Side-Chain Substitutions in a Minibinder Against a Phosphohistidine Phosphatase

The target was a phosphohistidine phosphatase from unclassified Bacteroidota.

Target sequence: MKNNAKTLYLLRHGEAYDFTAEVDDFNRKLTPDGEQQVLQIAHYLQENSIKIDVVISSQAERAVSSANIIRKQLNLPQVELEECLYPCTSSCIYNTIISIDDNVNNILIVGHNPGLTAFAQEYMQLETMHLGTSGIISCSYDTNSWAEFALNTAKRNFVTSPK

Starting binder sequence: MADLSPAERAEYRRLREEFEELAREYVEYVKEVRARRREERGGGEKRYGFTAEENAEANRRVRRVRRILSRILELLA

Here is the predicted structure of the unmutated complex.
Amino acid sequence: MKNNAKTLYLLRHGEAYDFTAEVDDFNRKLTPDGEQQVLQIAHYLQENSIKIDVVISSQAERAVSSANIIRKQLNLPQVELEECLYPCTSSCIYNTIISIDDNVNNILIVGHNPGLTAFAQEYMQLETMHLGTSGIISCSYDTNSWAEFALNTAKRNFVTSPK
Amino acid sequence: MADLSPAERAEYRRLREEFEELAREYVEYVKEVRARRREERGGGEKRYGFTAEENAEANRRVRRVRRILSRILELLA
Repeated sequence: MKNNAKTLYLLRHGEAYDFTAEVDDFNRKLTPDGEQQVLQIAHYLQENSIKIDVVISSQAERAVSSANIIRKQLNLPQVELEECLYPCTSSCIYNTIISIDDNVNNILIVGHNPGLTAFAQEYMQLETMHLGTSGIISCSYDTNSWAEFALNTAKRNFVTSPK
Repeated sequence: MADLSPAERAEYRRLREEFEELAREYVEYVKEVRARRREERGGGEKRYGFTAEENAEANRRVRRVRRILSRILELLA
């Protein structure tokens, strides 16, 4: 009955405008190209029948917008906002994951570099230097509890980015 | 893939026992923290992660467990 796999998806937000005198970093919006980047990833997930139970996002505008593009395209529940993911650190990503109820099997976290890349290198076998905007990496862990995901060998499912 | 010597097999069993004990204690700690956070969130509020102190403690515990795991994997390599 119980699923023995916990699956993590880690997405970097899409390309965003630079901050200005009127728009600080928190409120930077996705560019049209950034929206298209994320939509390509949403189509990829849809075409591969990817199951996501919970979407957790940084509160920054560009992350929320990215998360919502995925949510709407895949018809998922409302995005959960996590304050510590802005600014995003590997430690916050770790702590977000271990706080998740064990009945949740498939999670998507939307965040920012460099923390996203650092986490993926340590816990998701990312071998390259970084995730680009709208880059996504996925691993599964043979466990029935998020508390212990880091105590298991990660099985890399995929790493991809928009074309 | 190595045949383990008798000394290596004894060390492997010792490390496995230590790993299982510390991993259980770590998981129990995390579940206790989750339970506290669930009670504090109440109805209608967003979930929150761990406090800074809880984060530091969880990180300390998991690093200890992962060090033992790494040692085990080296013996099996």

All structures, and all judgments of whether binding rose, fell or held steady, were computed rather than measured.

1. The p.Arg34Leu variant was predicted to bind on par with the incumbent, the starting design. In the binder's first helix, Arg34 had formed a salt bridge with target Asp102, hydrogen-bonded to the Ile98 backbone and rested against Ala147. Leucine instead packed against target Ser99, which may have offset those losses. The substitution was not kept.

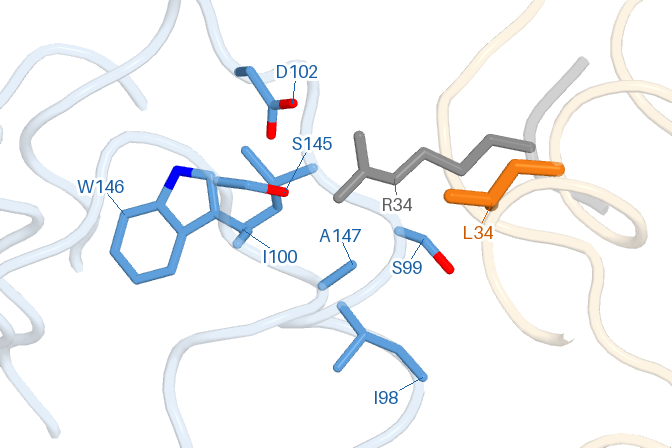
Close-up of p.Arg34Leu near target Ile98, Ser99, Asp102 and Ala147, with the old side chain gray, the new one orange and target residues blue. Each close-up shows one of several predicted models, with close polar atoms joined by dashes; a bond that most other predictions lack is treated as absent in the text.

2. In the model, p.Lys31Arg left an equally good binder. This first-helix position traded a salt bridge with target Asp102 for one with Glu148, while binder Arg34 lost its bond to the target Ile98 backbone. One charge pair apparently served as well as the other, and the incumbent stood.

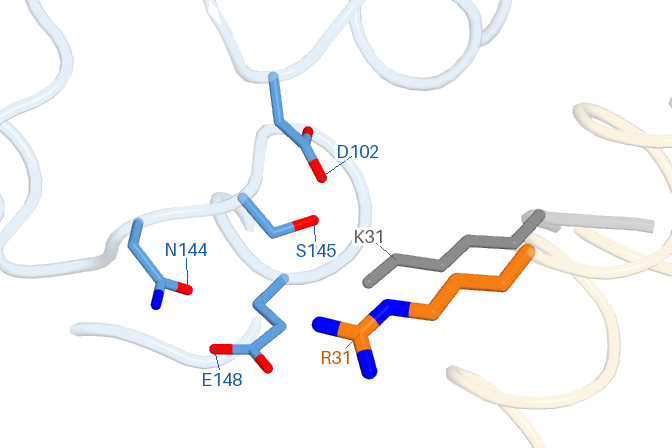
p.Lys31Arg with target Asp102 and Glu148.

3. According to the structural model, p.Asn59Ser left binding essentially unaffected. Asn59, in the binder's second helix, had hydrogen-bonded to target Ser91, whereas the shorter serine only grazed Ser91 and Asn95. That bond seemed to contribute little, and the incumbent remained.

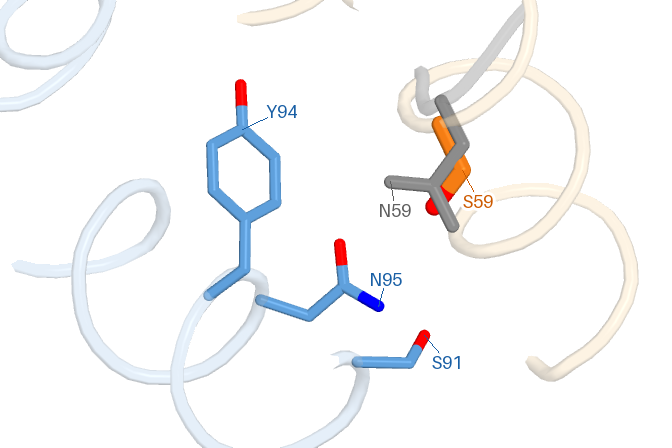
p.Asn59Ser with target Ser91, Tyr94 and Asn95.

4. The p.Arg38Leu variant was expected to bind about as well as the incumbent. Arg38, in the first helix, had paired with target Asp101; leucine found no lasting partner. Exposed salt bridges often gain little over contact with water, which could explain the tolerance. The substitution was not adopted.

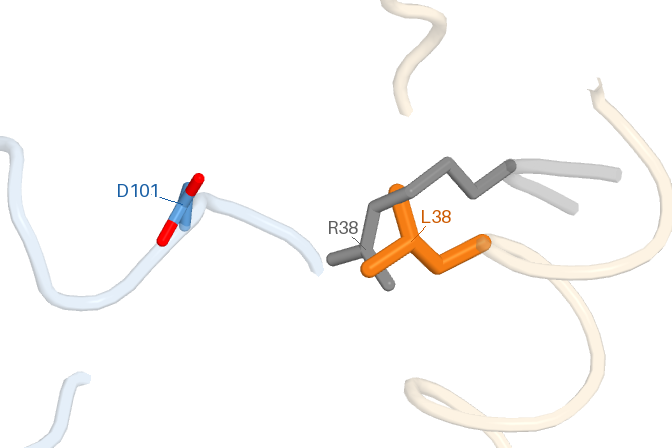
p.Arg38Leu with target Asp101.

5. The substitution p.Arg66Val left a predicted weaker binder and was discarded. From the second helix, Arg66 had lain against target Tyr123 and Ala150 and hydrogen-bonded to the Ala150 backbone. Valine only brushed target Leu151, probably because it lacked both the reach and the polar tip of arginine.

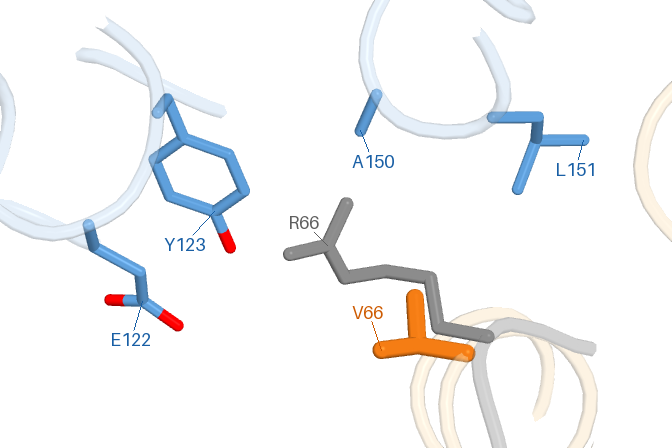
p.Arg66Val with target Tyr123, Ala150 and Leu151.

6. According to the model, p.Arg66Glu greatly decreased binding, and it too was discarded. No reliable bound arrangement emerged. Glutamate cannot donate arginine's hydrogen bond to the target Ala150 backbone, and its negative charge may have been repelled by nearby Glu122.

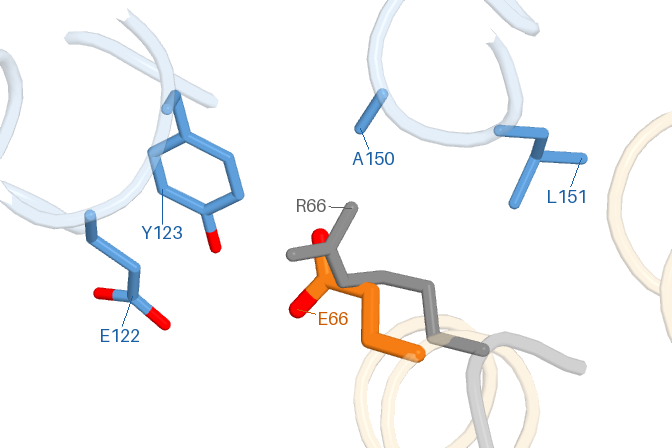
p.Arg66Glu with target Glu122, Tyr123 and Ala150.

7. The variant combining p.Arg47Ile and p.Phe50Leu was predicted to bind more strongly and became the incumbent. Both positions lay in the loop between the binder's helices. Arg47 had scarcely reached target Glu80 and Asp101, whereas isoleucine packed against Ile56 and Ser99. Leu50 retained phenylalanine's contact with target Ser99 but not with Ile98. Binder Lys46 and Tyr48 also gained backbone-to-backbone hydrogen bonds with target Asp101 and Ser99, respectively. The loop appeared better seated, although neither substitution could be credited alone.

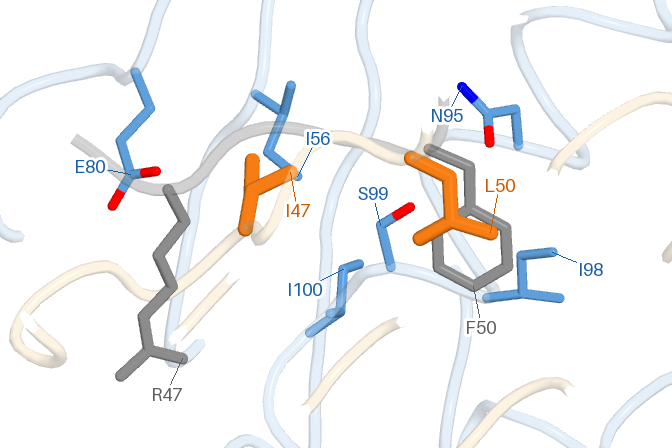
p.Arg47Ile and p.Phe50Leu with target Ile56, Ile98 and Ser99, the old binder laid onto the new pose.

8. By prediction, p.Val30Phe left a far weaker binder and was rejected. Val30, in the first helix, had fitted against target Ile98 and Ala147. With phenylalanine the complex could not be modelled confidently, suggesting that this hydrophobic site had no room for a ring.

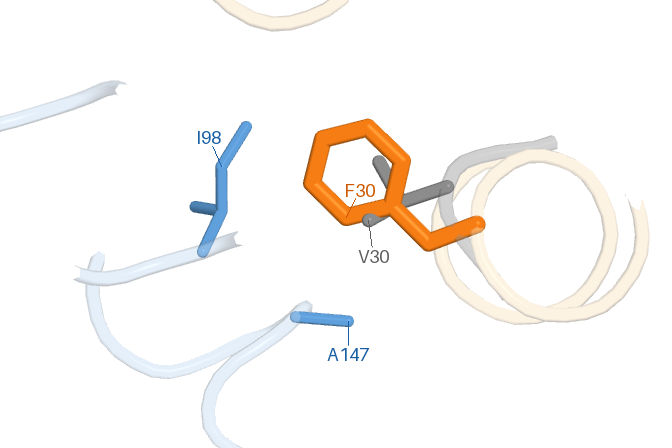
p.Val30Phe with target Ile98 and Ala147, the variant laid onto the earlier design's pose.

9. In the structural model, p.Lys46Leu made no clear difference to binding. This loop position lost its packing against target Val104 but preserved its backbone hydrogen bond with Asp101. The main chain presumably mattered more than the side chain, and the incumbent was retained.

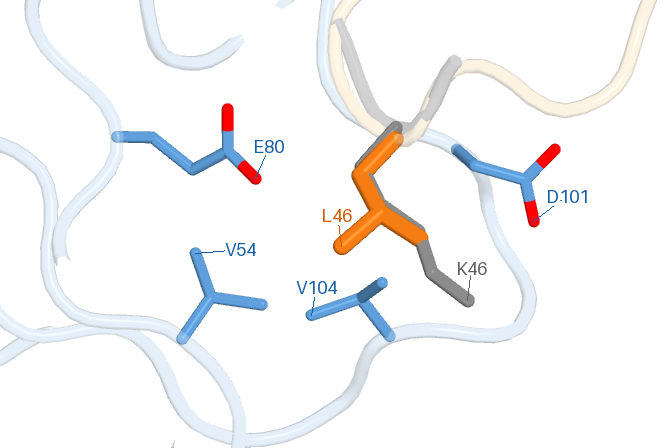
p.Lys46Leu with target Asp101 and Val104.

10. The p.Arg66Lys variant was expected to bind more weakly than the incumbent and was dropped. Arg66 now hydrogen-bonded to the backbones of target Glu122 and Ala150 while lying against Tyr123. Lysine offered only a salt bridge with Glu122, and binder Tyr48 lost its contacts with target Ser99 and Asp101. Positive charge alone seemed no replacement for arginine's flat group of several hydrogen-bond donors.

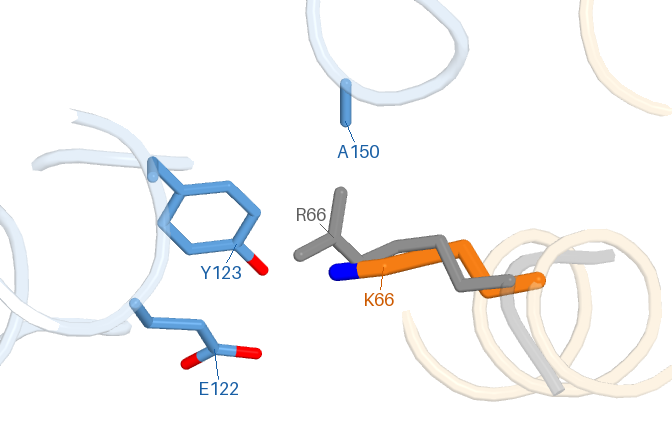
p.Arg66Lys with target Glu122, Tyr123 and Ala150.

11. Together, p.Lys31Tyr and p.Leu50Met left a binder computed to be weaker, so neither was kept. Tyr31 replaced lysine's packing against target Ala147 with hydrogen bonds to Asp102 and Ser145. Met50 added target Ile98 to the existing Ser99 contact. These apparent gains did not explain the decline, nor could it be assigned to either substitution.

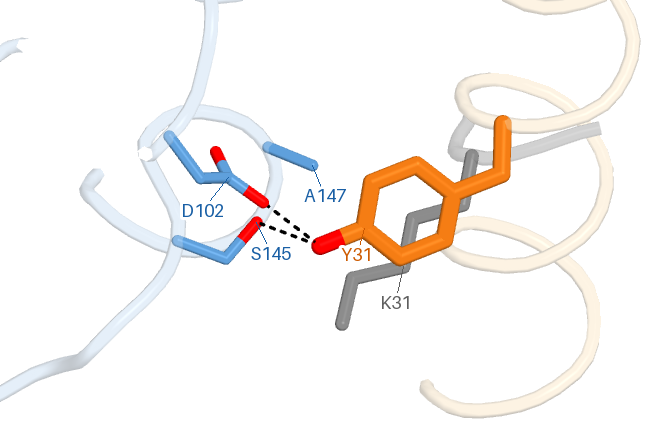
p.Lys31Tyr with target Asp102, Ser145 and Ala147.

12. According to the model, p.Phe19Arg with p.Arg34Glu sharply decreased binding, and the pair was rejected. In the first helix, Phe19 had only skimmed target Leu151, while Arg34 had engaged Ser99, Asp102 and the Ile98 and Ile100 backbones. The variant had no dependable bound structure. Since leucine had been tolerated at position 34, repulsion from Asp102 was a likelier cause than the loss of arginine, but the new charge at position 19 could also have been responsible.

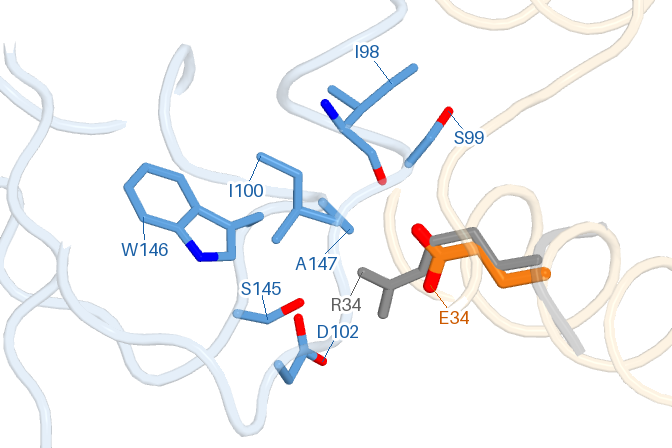
p.Arg34Glu with target Ile98, Ser99, Ile100 and Asp102, the variant laid onto the earlier design's pose.

13. The p.Asn59Glu variant was predicted to bind more strongly and became the incumbent. Asn59 had by then made only a glancing contact with target Tyr94. Glutamate hydrogen-bonded to target Ser91 and packed against both Ser91 and Tyr94, while binder Leu50 and Asn55 gained hydrogen bonds nearby. Its extra length probably allowed packing that asparagine and serine had not achieved.

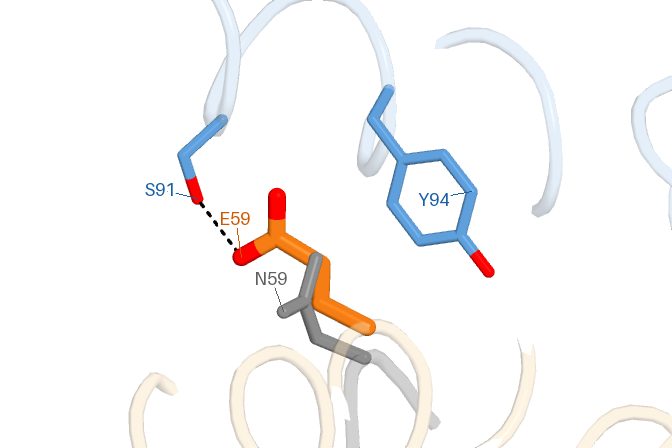
p.Asn59Glu with target Ser91 and Tyr94.

14. The substitution p.Gly49Lys left a predicted stronger binder and was carried forward. Gly49, in the loop, had made little contact with target Asn95 and Ser99; lysine reached Glu82 and formed a salt bridge. Binder Ile47, Tyr48 and Leu50 gained packing, although the new hydrogen bonds of Leu50 and Asn55 disappeared. A positive side chain seemed to suit this acidic patch.

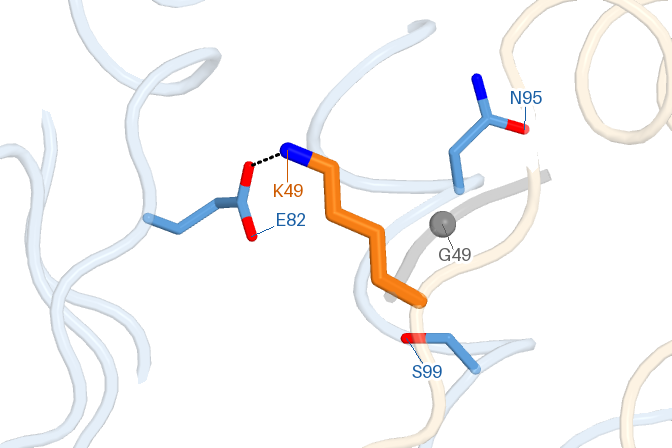
p.Gly49Lys with target Glu82, Asn95 and Ser99.

15. According to the structural model, p.Lys31Leu with p.Leu50Asn decreased binding, so the incumbent stayed. Lys31 had been only marginally engaged, and leucine packed against target Ala147. Asn50 exchanged packing against target Ser99 for a hydrogen bond to it, while binder Arg34 and Lys46 also lost packing. Reduced nonpolar contact may have been costly, but the two substitutions were not separated.

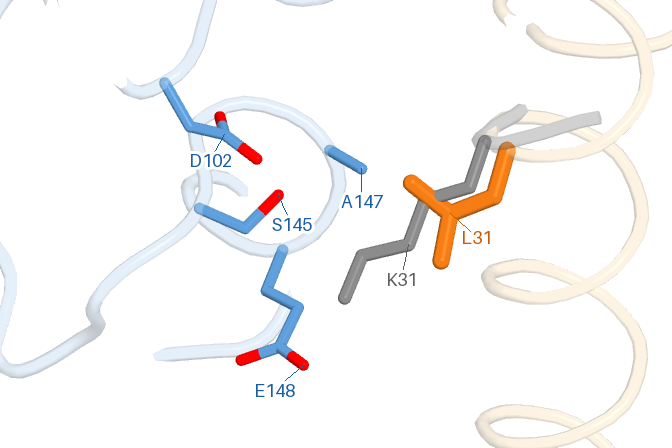
p.Lys31Leu with target Asp102, Ser145, Ala147 and Glu148.

16. The p.Tyr26Trp variant was expected to bind far more weakly and was discarded. Tyr26, in the first helix, had hydrogen-bonded to target Tyr94 and the Ala147 backbone and packed against Leu151. Tryptophan kept the Tyr94 bond and packed more widely, against Tyr94, Glu148, Ala150 and Leu151. However, the Ala147 bond vanished and binder Val65 lost target Leu151, suggesting that the larger ring disturbed a precise fit.

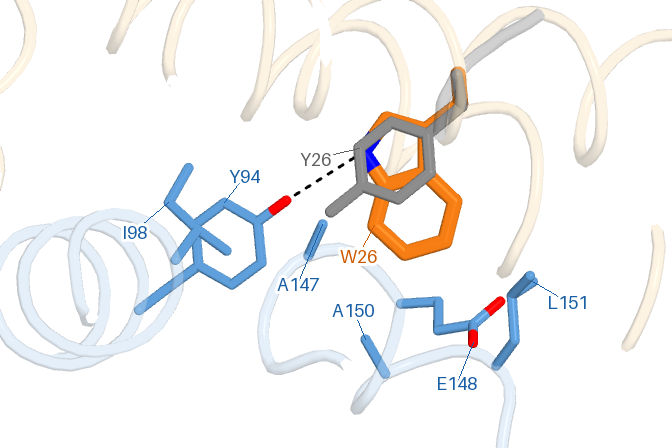
p.Tyr26Trp with target Tyr94, Ala147, Glu148, Ala150 and Leu151.

17. In the model, p.Glu45Gly with p.Ile47Arg left a weaker binder, and neither was adopted. Loop position 45 remained almost clear of target Asp101. Ile47 had packed against target Ile56 and Glu80; arginine contacted Ile56 and Ile100, formed salt bridges with Glu80 and Glu82, and hydrogen-bonded to the Leu81 backbone. Binder Leu50 lost its packing against target Ser99. The richer contacts did not account for the outcome, and added flexibility from glycine may have contributed.

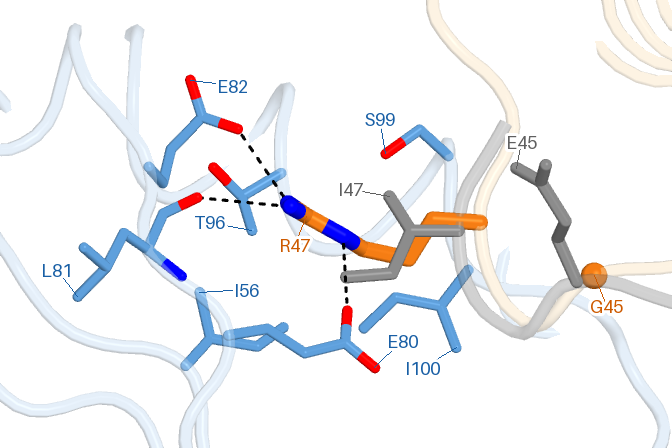
p.Ile47Arg and p.Glu45Gly with target Ile56, Glu80, Leu81, Glu82 and Ile100.

The best design was the incumbent from step 14, carrying p.Arg47Ile, p.Gly49Lys, p.Phe50Leu and p.Asn59Glu. It had a confidently modelled interface and was predicted to bind far better than the starting design.

Final binder sequence: MADLSPAERAEYRRLREEFEELAREYVEYVKEVRARRREERGGGEKIYKLTAEENAEAERRVRRVRRILSRILELLA

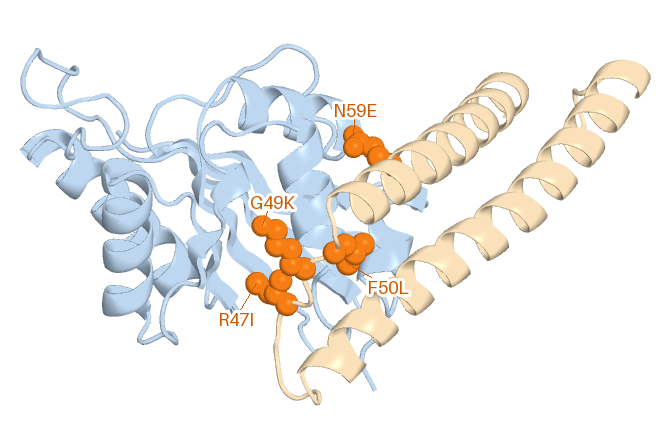
The final complex, with the target pale blue, the binder pale orange and side chains differing from the start as orange spheres.

On the binder's helices, the predictions favored tyrosine at position 26, bridging target Tyr94 and the Ala147 backbone, and compact valine at 30, against Ile98 and Ala147. They also favored glutamate at 59, reaching target Ser91 and Tyr94, and arginine at 66, bonding to the Glu122 and Ala150 backbones. In the loop, they favored lysine at 49, facing target Glu82, and aliphatic residues at 47 and 50, tested only in paired substitutions. These accompanied backbone hydrogen bonds from binder positions 46 and 48 to target Asp101 and Ser99.

Individual salt bridges at binder positions 31, 34 and 38 appeared dispensable. The predictions argued against bulkier side chains at 26 or 30, against replacing Arg66 even with lysine, and, less certainly, against a negative charge at 34 facing target Asp102.